The target is a chalcone isomerase domain-containing protein from a Halieaceae bacterium.

Target sequence: MKTQYILTFLWLLMATVALADSPPVAERGSGLSLSADVSPAEPDALQLAVEIWPLVGTARLKVLFWEVYDSQLFTPSGSWQGEAPYQLSLRYLRDIPASKLVEETDKAWRQQGRSHPKQNEWLEQLNAMWPDIARGDNLVFALNAKGQSAFWFNGRPIGGIEDRDFGALFGGIWLDQDSPRPELRKQLVGLN

Starting nanobody, numbered sequentially along the chain: EVQLLESGGGEVQPGGSLRLSCAASGFTFPVLFSSWYRQAPGKQREWVSEININGYTTYAESVKGRFTISRDNAKNTLYLQMSSLRAEDTAVYYCAKETLSPTLEFVKHWGQGTLVTVKP

Here is the predicted structure of the unmutated complex.
């Protein structure tokens, strides 16, 4: 039994003012261009942004009466093969504080029945990494075939979590068959 | 070459209606995001409305219920139907579309704008 209208998928919206353009301070980006070139402070993960891939699907997240974001999935082939590599882009429709993004991540993993020894460590890392969201901001998560992942905020790399288990579990919130939002998943992977 | 050409602006009385058009060339609708923005004299450009590739829309609170964004893919044209116009709607209106860059940024391409004036 799915409790879609009560159990929140990831991004419950609260109307708050957010600093959308936080410096991507977590990158060791030493003075290199922060938007046009991949600065390899985390070499393999940050190199994930060197190609543009075709769109697989897009889906809008609604929670109760709030429209939260438009999501877009990109893969090298333009189809979902059930696995990495991929890029998942979230275009936010409302202001959301970073703490709420982290809270919803934790809630989504609990709804999926997932328990990983490093979950609390990862949530703390995400809270330090993610900026507050303003309407119109884009947060991109990329995962390569080796299980390495990273985040971009409005085209600026902002860091990643090195553990290979993180990428699979985080992306799985949208893309695994037990996603808390199966209708959103269907649209995102191109099934509808 | 990507080009966006707005038309349909003009003078209108309060409570009146106008339909803006944005003809696209160098690419084909639908795209991931297409938008209308406006800029009143002496003010920052502000977002008005957006339509995504699936046809889902969003609106600034100040225009919700009065403005409607739509897209005609066969005519390669984006529209903004404006009704119940008010003096504060006076602005240059711009359409935009977004292109994904190699750095995973959605970069805007702007039209040149069309002036809407709501007269007392």
């Amino acid at each position: 039994m799915k409790t879609q209208y009560i159990l929140t998928f990831l991004w419950l919206l609260m109307a708050t003012v957010a600093l959308a353009d936080s410096p991507p301070v977590a990158e060791r980006g030493s003075g290199l261009s922060l938007s046009a070139d991949v600065s390899p402070a985390e070499p393999d993960a940050l190199q994930l942004a060197v190609e543009i891939w075709p769109l697989v699907g897009t889906a809008r997240l609604k929670v109760l009466f709030w429209e939260v974001y438009d999501s877009q999935l990109f893969t090298p082939s333009g189809s979902w093969q059930g696995e990495a590599p991929y890029q998942l882009s979230l275009r936010y429709l409302r202001d959301i504080p970073a703490s709420k993004l982290v809270e919803e991540t934790d809630k989504a993993w609990r709804q999926q029945g997932r328990s990983h020894p490093k979950q609390n460590e990862w949530l703390e890392q995400l809270n330090a990494m993610w900026p507050d969201i303003a309407r119109g901001d884009n947060l991109v998560f990329a995962l390569n075939a080796k299980g390495q992942s990273a985040f971009w905020f409005n085209g600026r790399p902002i860091g990643g979590i090195e553990d290979r288990d993180f990428g699979a579990l985080f992306g799985g919130i949208w893309l695994d068959q037990d996603s808390p939002r199966p209708e959103l998943r269907k649209q995102l992977v191109g099934l509808n | 070459e990507v080009q966006l050409l707005e038309s349909g602006g003009g003078e209108v009385q309060p409570g009146g209606s106008l339909r803006l058009s944005c003809a696209a060339s160098g690419f084909t609708f639908p795209v991931l995001f297409s938008s209308w923005y406006r800029q009143a004299p002496g003010k920052q450009r502000e977002w008005v409305s957006e339509i995504n590739i699936n046809g889902y829309t969003t609106y600034a609170e100040s225009v919700k219920g009065r403005f409607t964004i739509s897209r005609d893919n066969a005519k390669n044209t984006l529209y903004l139907q404006m009704s119940s116009l008010r003096a504060e709607d006076t602005a240059v209106y711009y359409c935009a579309k977004e292109t994904l860059s190699p750095t995973l940024e959605f970069v805007k391409h702007w039209g040149q704008g069309t002036l809407v004036t709501v007269k007392p």

All structures and binding effects here come from computation, not measurement.

Trial 1 mutates the binder from E to Q at position 50 and N to Y at position 54. In this variant, predicted binding is far weaker than in the starting design, which remains the incumbent. In CDR2, E50 forms a salt bridge with target R91, while N54 hydrogen-bonds to the backbone of target T58. Losing the charge or adding a bulky ring could each hurt, but the variant has no reliable pose to inspect.

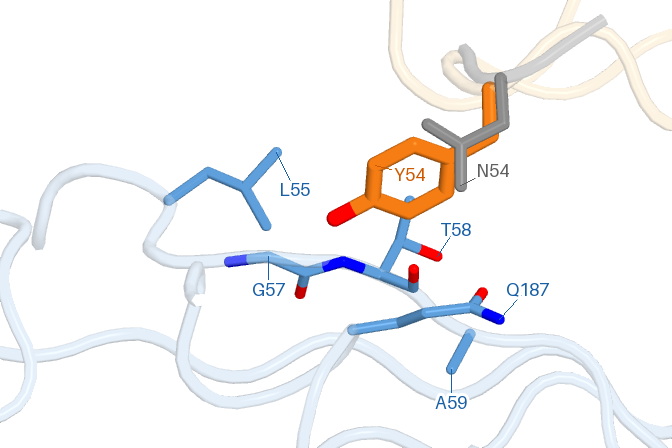
N to Y at position 54 overlaid on the incumbent's pose, with the old side chain gray, the new one orange and target residues including T58 and A59 blue. Dashes in these pictures mark polar contacts in a single prediction; only those that persist from model to model count as bonds in the text.

In trial 2, if P to V at position 102 and K to Y at position 108 are applied, binding is expected to drop sharply. The incumbent's P102, in CDR3, rests against target I52, while K108 has no lasting target contact. The variant cannot be placed with confidence. Proline may help hold the loop's shape, but either mutation could be responsible.

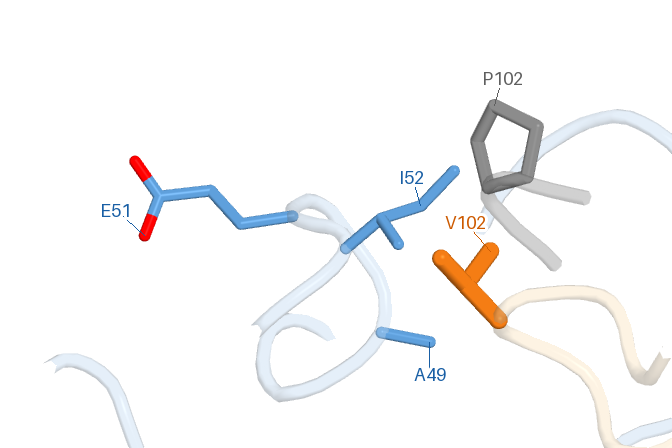
P to V at position 102 on the incumbent's pose, near target A49, E51 and I52.

Trial 3, E to Y at position 50 with T to L at position 58, greatly weakens predicted binding. Tyrosine cannot reproduce the salt bridge to target R91, and leucine adds bulk where the binder's T58 meets target L93. No dependable pose emerges, so both explanations are inferences.

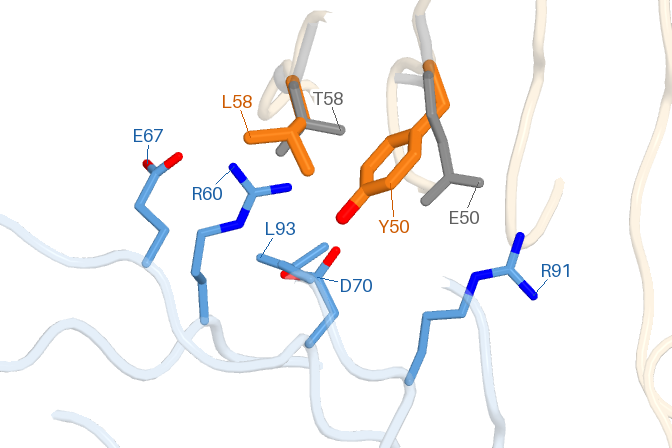
E to Y at position 50 and T to L at position 58, overlaid near target R60, D70, R91 and L93.

Trial 4 swaps in N to S at position 54, P to L at position 102 and L to V at position 104, leaving a much weaker predicted binder. S54 still hydrogen-bonds to target T58, and L102 touches target L48 as well as I52. However, the shorter V104 gives up leucine's contacts with target A49, V140 and W152. The pose also shifts, costing packing against target L55 and D70, so the damage may extend beyond CDR3.

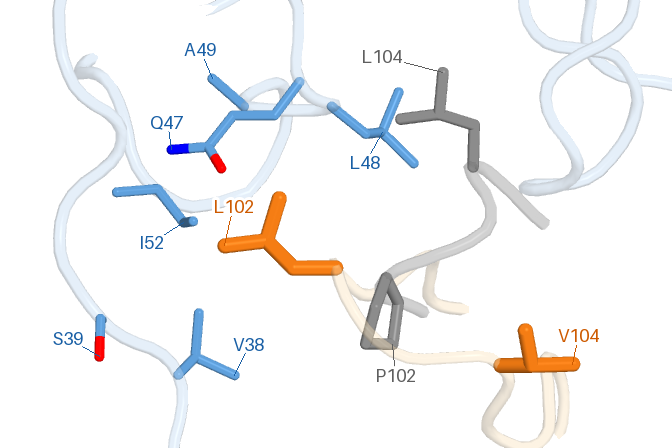
P to L at position 102 and L to V at position 104 in the variant's pose, near target L48, A49 and I52.

Trial 5 makes S to G at position 101, T to R at position 103 and L to D at position 104. With these, the modelled binder appears to hold the target less tightly. It adopts a different pose: G101 loses serine's faint contact with target I52, while R103 and D104 only graze target D95 and R94, respectively. Aspartate seems a poor match for leucine's hydrophobic patch, though its effect is not isolated.

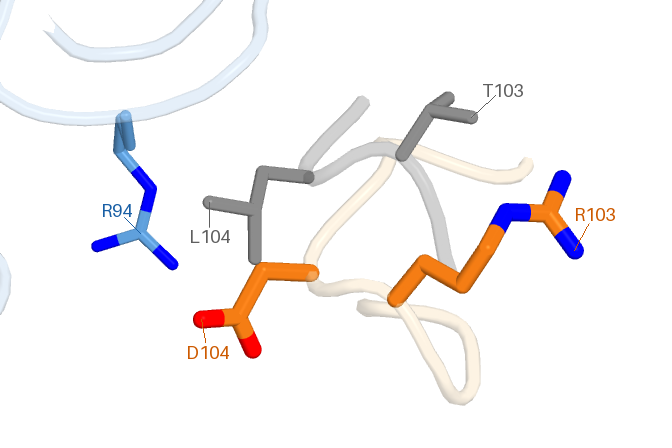
L to D at position 104 and T to R at position 103 in the variant's pose, with target R94.

Here's the takeaway for trial 6, F to S at position 106: predicted binding deteriorates badly. The CDR3 phenylalanine lies against target S89 and N138, and with serine there is no convincing pose. Even polar neighbours offer packing surface, which a broad ring probably covers much better than a small hydroxyl side chain.

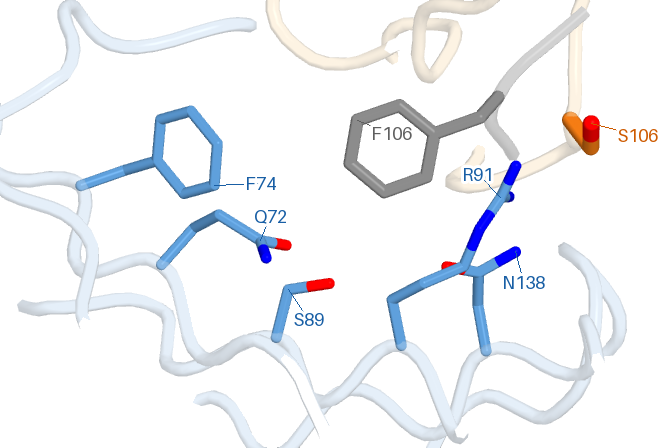
F to S at position 106 on the incumbent's pose, near target S89, R91 and N138.

Trial 7 is E to R at position 105, and in this variant the computed bond with the target is stronger than in the incumbent. Glutamate sits against target N154 and G155, whereas arginine keeps only G155. No new salt bridge appears, so the contacts don't explain the gain, although longer-range electrostatics might. The R105 design becomes the incumbent.

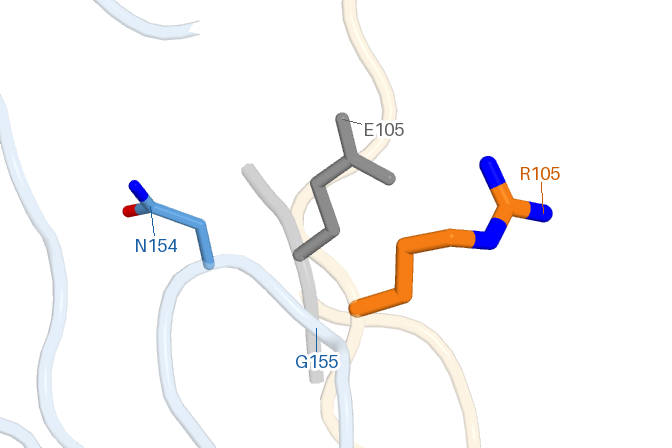
E to R at position 105, beside target N154 and G155.

If L to F at position 32 is applied, as in trial 8, predicted binding falls steeply. The incumbent's L32, in CDR1, leans on target F74, and the variant finds no trustworthy pose. Both side chains are hydrophobic, which suggests that the larger, flatter ring does not fit the space.

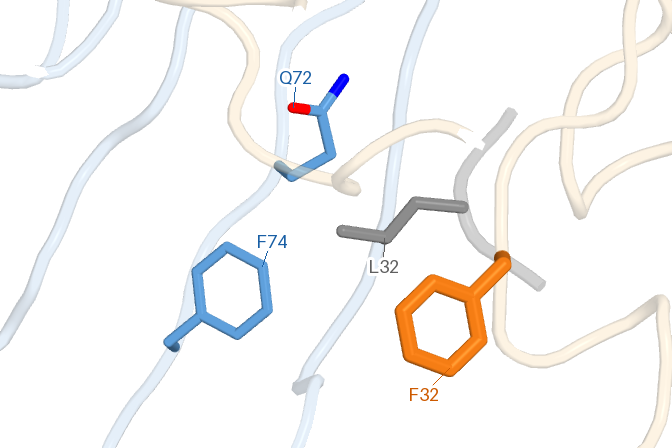
L to F at position 32 on the incumbent's pose, near target Q72 and F74.

Trial 9, E to L at position 50, severely weakens modelled binding, and the pose becomes uncertain. Leucine removes both the like-charge encounter with target D70 and the salt bridge to target R91. The attraction apparently outweighs the repulsion, which also fits the earlier variants carrying uncharged glutamine or tyrosine here.

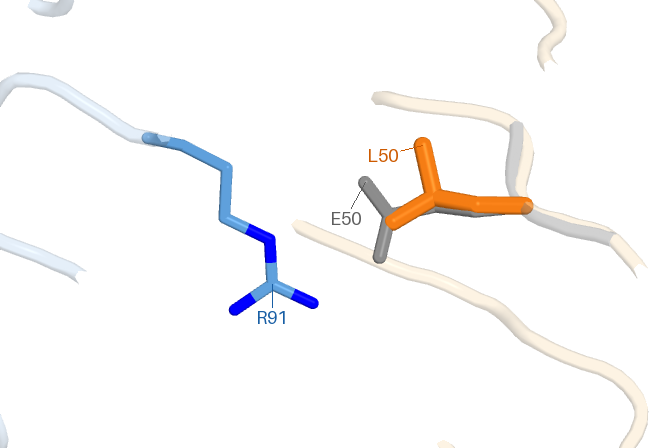
E to L at position 50 on the incumbent's pose, with target R91.

Swapping in T to I at position 57 for trial 10 is predicted to leave a far weaker binder. This CDR2 residue hydrogen-bonds to target R60 through its own backbone, and isoleucine preserves that bond. The binder even gains hydrogen bonds from Y56 to target Q187 and from its T58 to target R60. The contacts therefore don't account for the loss.

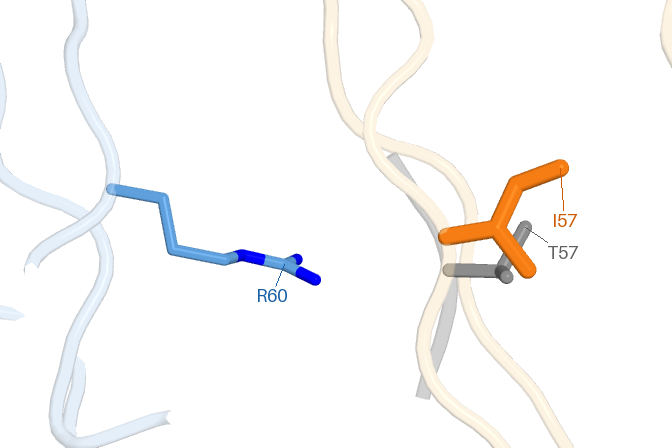
T to I at position 57, next to target R60.

With F to T at position 106, in trial 11, the modelled binder appears to grip much less tightly. Phenylalanine packs against target N138, but threonine merely brushes it and target R91, and the pose moves. As with serine, a small polar residue seems unable to fill the ring's place.

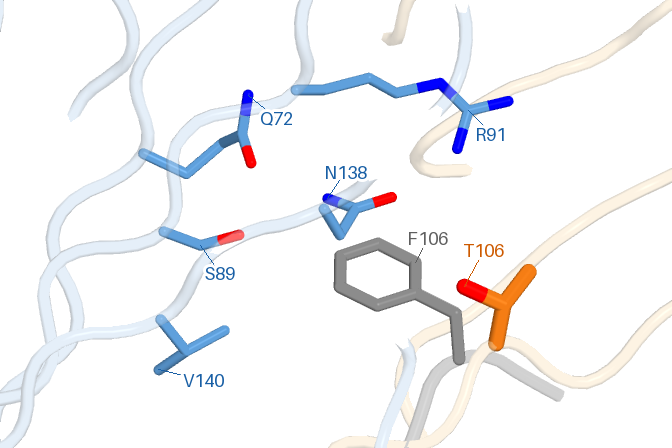
F to T at position 106, with target residues including S89, R91 and N138.

For trial 12, K to S at position 108, the takeaway is that computed binding deteriorates sharply. Lysine has no persistent target contact, yet the serine variant cannot be confidently placed. Interface contacts offer no explanation. Perhaps K108 supports the CDR3 conformation or supplies useful charge, either of which would also fit trial 2.

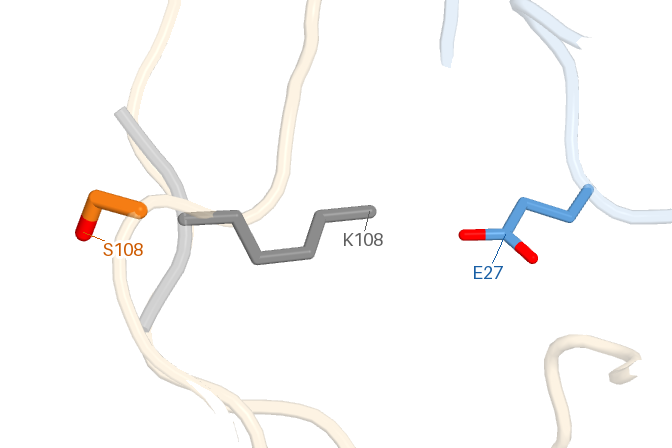
K to S at position 108 on the incumbent's pose, with target E27.

In the trial 13 variant, I to M at position 53, the predicted interaction is far weaker than in the incumbent. I53, in CDR2, nestles against target L55 and T58, while methionine only skims L55 in a shifted pose. The compact, branched isoleucine probably provides a shape that a long, flexible chain does not.

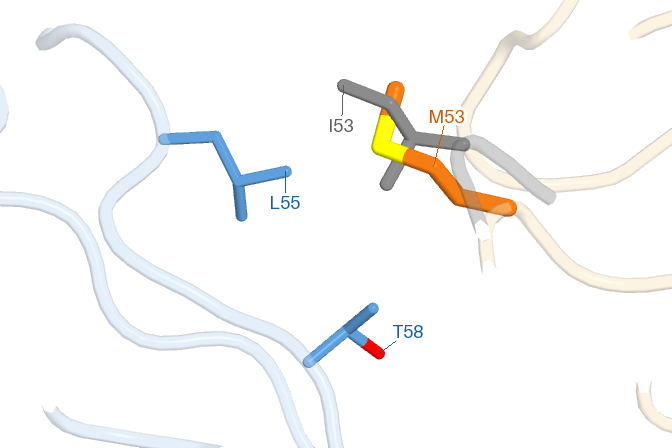
I to M at position 53, beside target L55 and T58.

Trial 14 combines Y to G at position 56, T to I at position 57 and T to N at position 103, and together they improve predicted binding. T103 makes only glancing contacts, whereas N103 forms a backbone-to-backbone hydrogen bond with target A49. G56 gives up most of tyrosine's packing against target R60, I57 keeps its backbone bond to that arginine, and I53 loses contact with target T58.

Since I57 alone hurts predicted binding in trial 10, context seems to matter. A neighbouring glycine might accommodate it, or the new CDR3 bond might outweigh its cost. All three mutations enter the incumbent, with none individually credited.

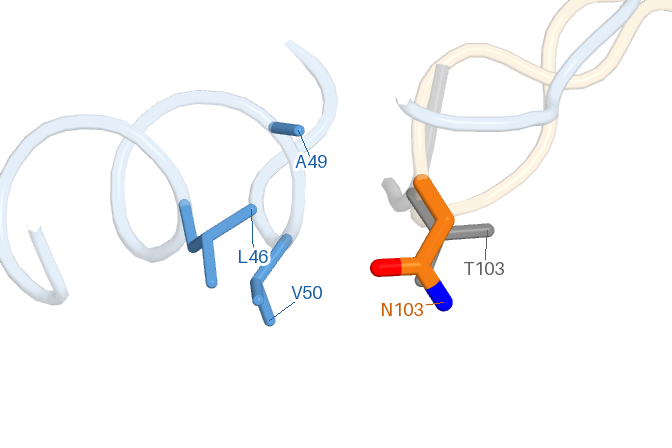
T to N at position 103, near target L46, A49 and V50.

Trial 15, N to K at position 52 with N to M at position 103 and L to Y at position 104, greatly weakens computed binding. In the incumbent, N52 hydrogen-bonds to target D70, N103 bonds to the backbone of target A49, and L104 sits among target A49, Q87, V140 and W152. Lysine may be too long to replace the bond to D70, and tyrosine may crowd leucine's site, but without a reliable pose the cause stays open.

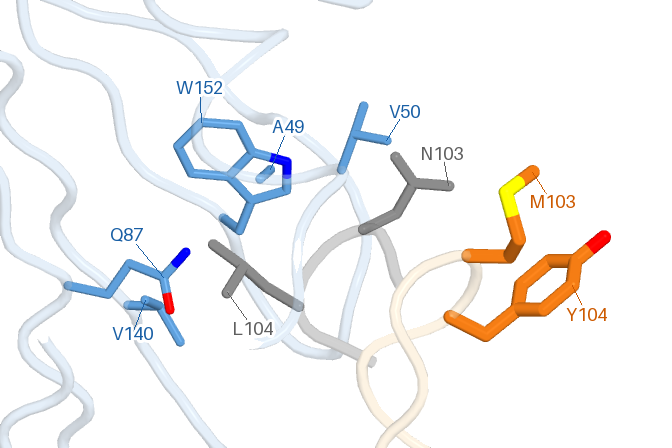
L to Y at position 104 and N to M at position 103 on the incumbent's pose, near target A49, Q87, V140 and W152.

In trial 16, swapping in F to Y at position 33 and S to Y at position 101 is expected to leave a stronger binder. Y33, in CDR1, retains the ring's packing against target R91, adds packing against target D70 and hydrogen-bonds to target D70 and Q72. Y101, like serine, only grazes target I52. Elsewhere, E50 is no longer close to the like-charged target D70, and L104 loses contact with target W152. The Y33 hydroxyl is a plausible source of the gain, but it is not tested alone. Both mutations carry forward.

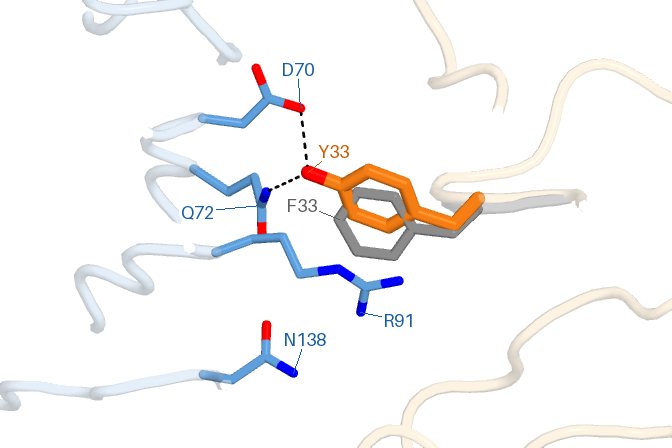
F to Y at position 33, with target D70, Q72, R91 and N138.

That design is the best overall. It carries Y33, G56, I57, Y101, N103 and R105, and is predicted to bind far better than the start, with a confidently modelled interface.

Final sequence: EVQLLESGGGEVQPGGSLRLSCAASGFTFPVLYSSWYRQAPGKQREWVSEININGGITYAESVKGRFTISRDNAKNTLYLQMSSLRAEDTAVYYCAKETLYPNLRFVKHWGQGTLVTVKP

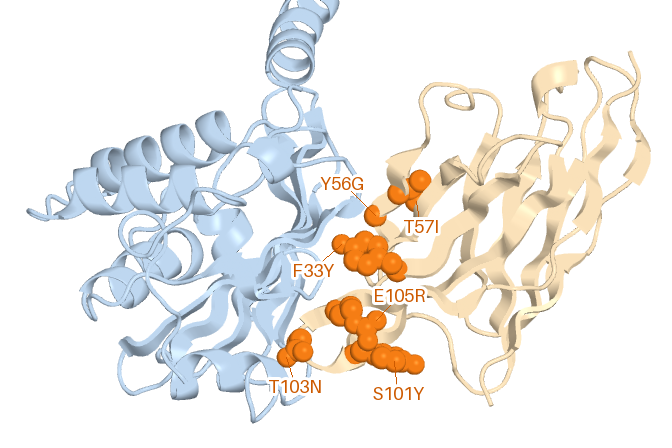
The final complex, with the target pale blue, the binder pale orange and the mutated side chains as orange spheres.

The predictions favor a binder that meets target R91 with acidic side chains, E50 and the untested E98, and offers hydrogen bonds to target D70 and Q72, with Y33 reaching both and N52 reaching D70. Around this polar centre they favor closely fitted hydrophobic residues: L32 and I53 against target L55, L104 against target A49 and V140, and the F106 ring against target N138. Backbone bonds from binder positions 57 and 103 reach target R60 and A49.

They also prefer arginine to glutamate at 105 and keeping lysine at 108, for reasons the contacts don't reveal. They argue against an uncharged residue at 50, a small polar one at 106, phenylalanine at 32, methionine at 53, and isoleucine at 57 on its own. Replacing L104 also looks risky, although it is only ever changed alongside other residues.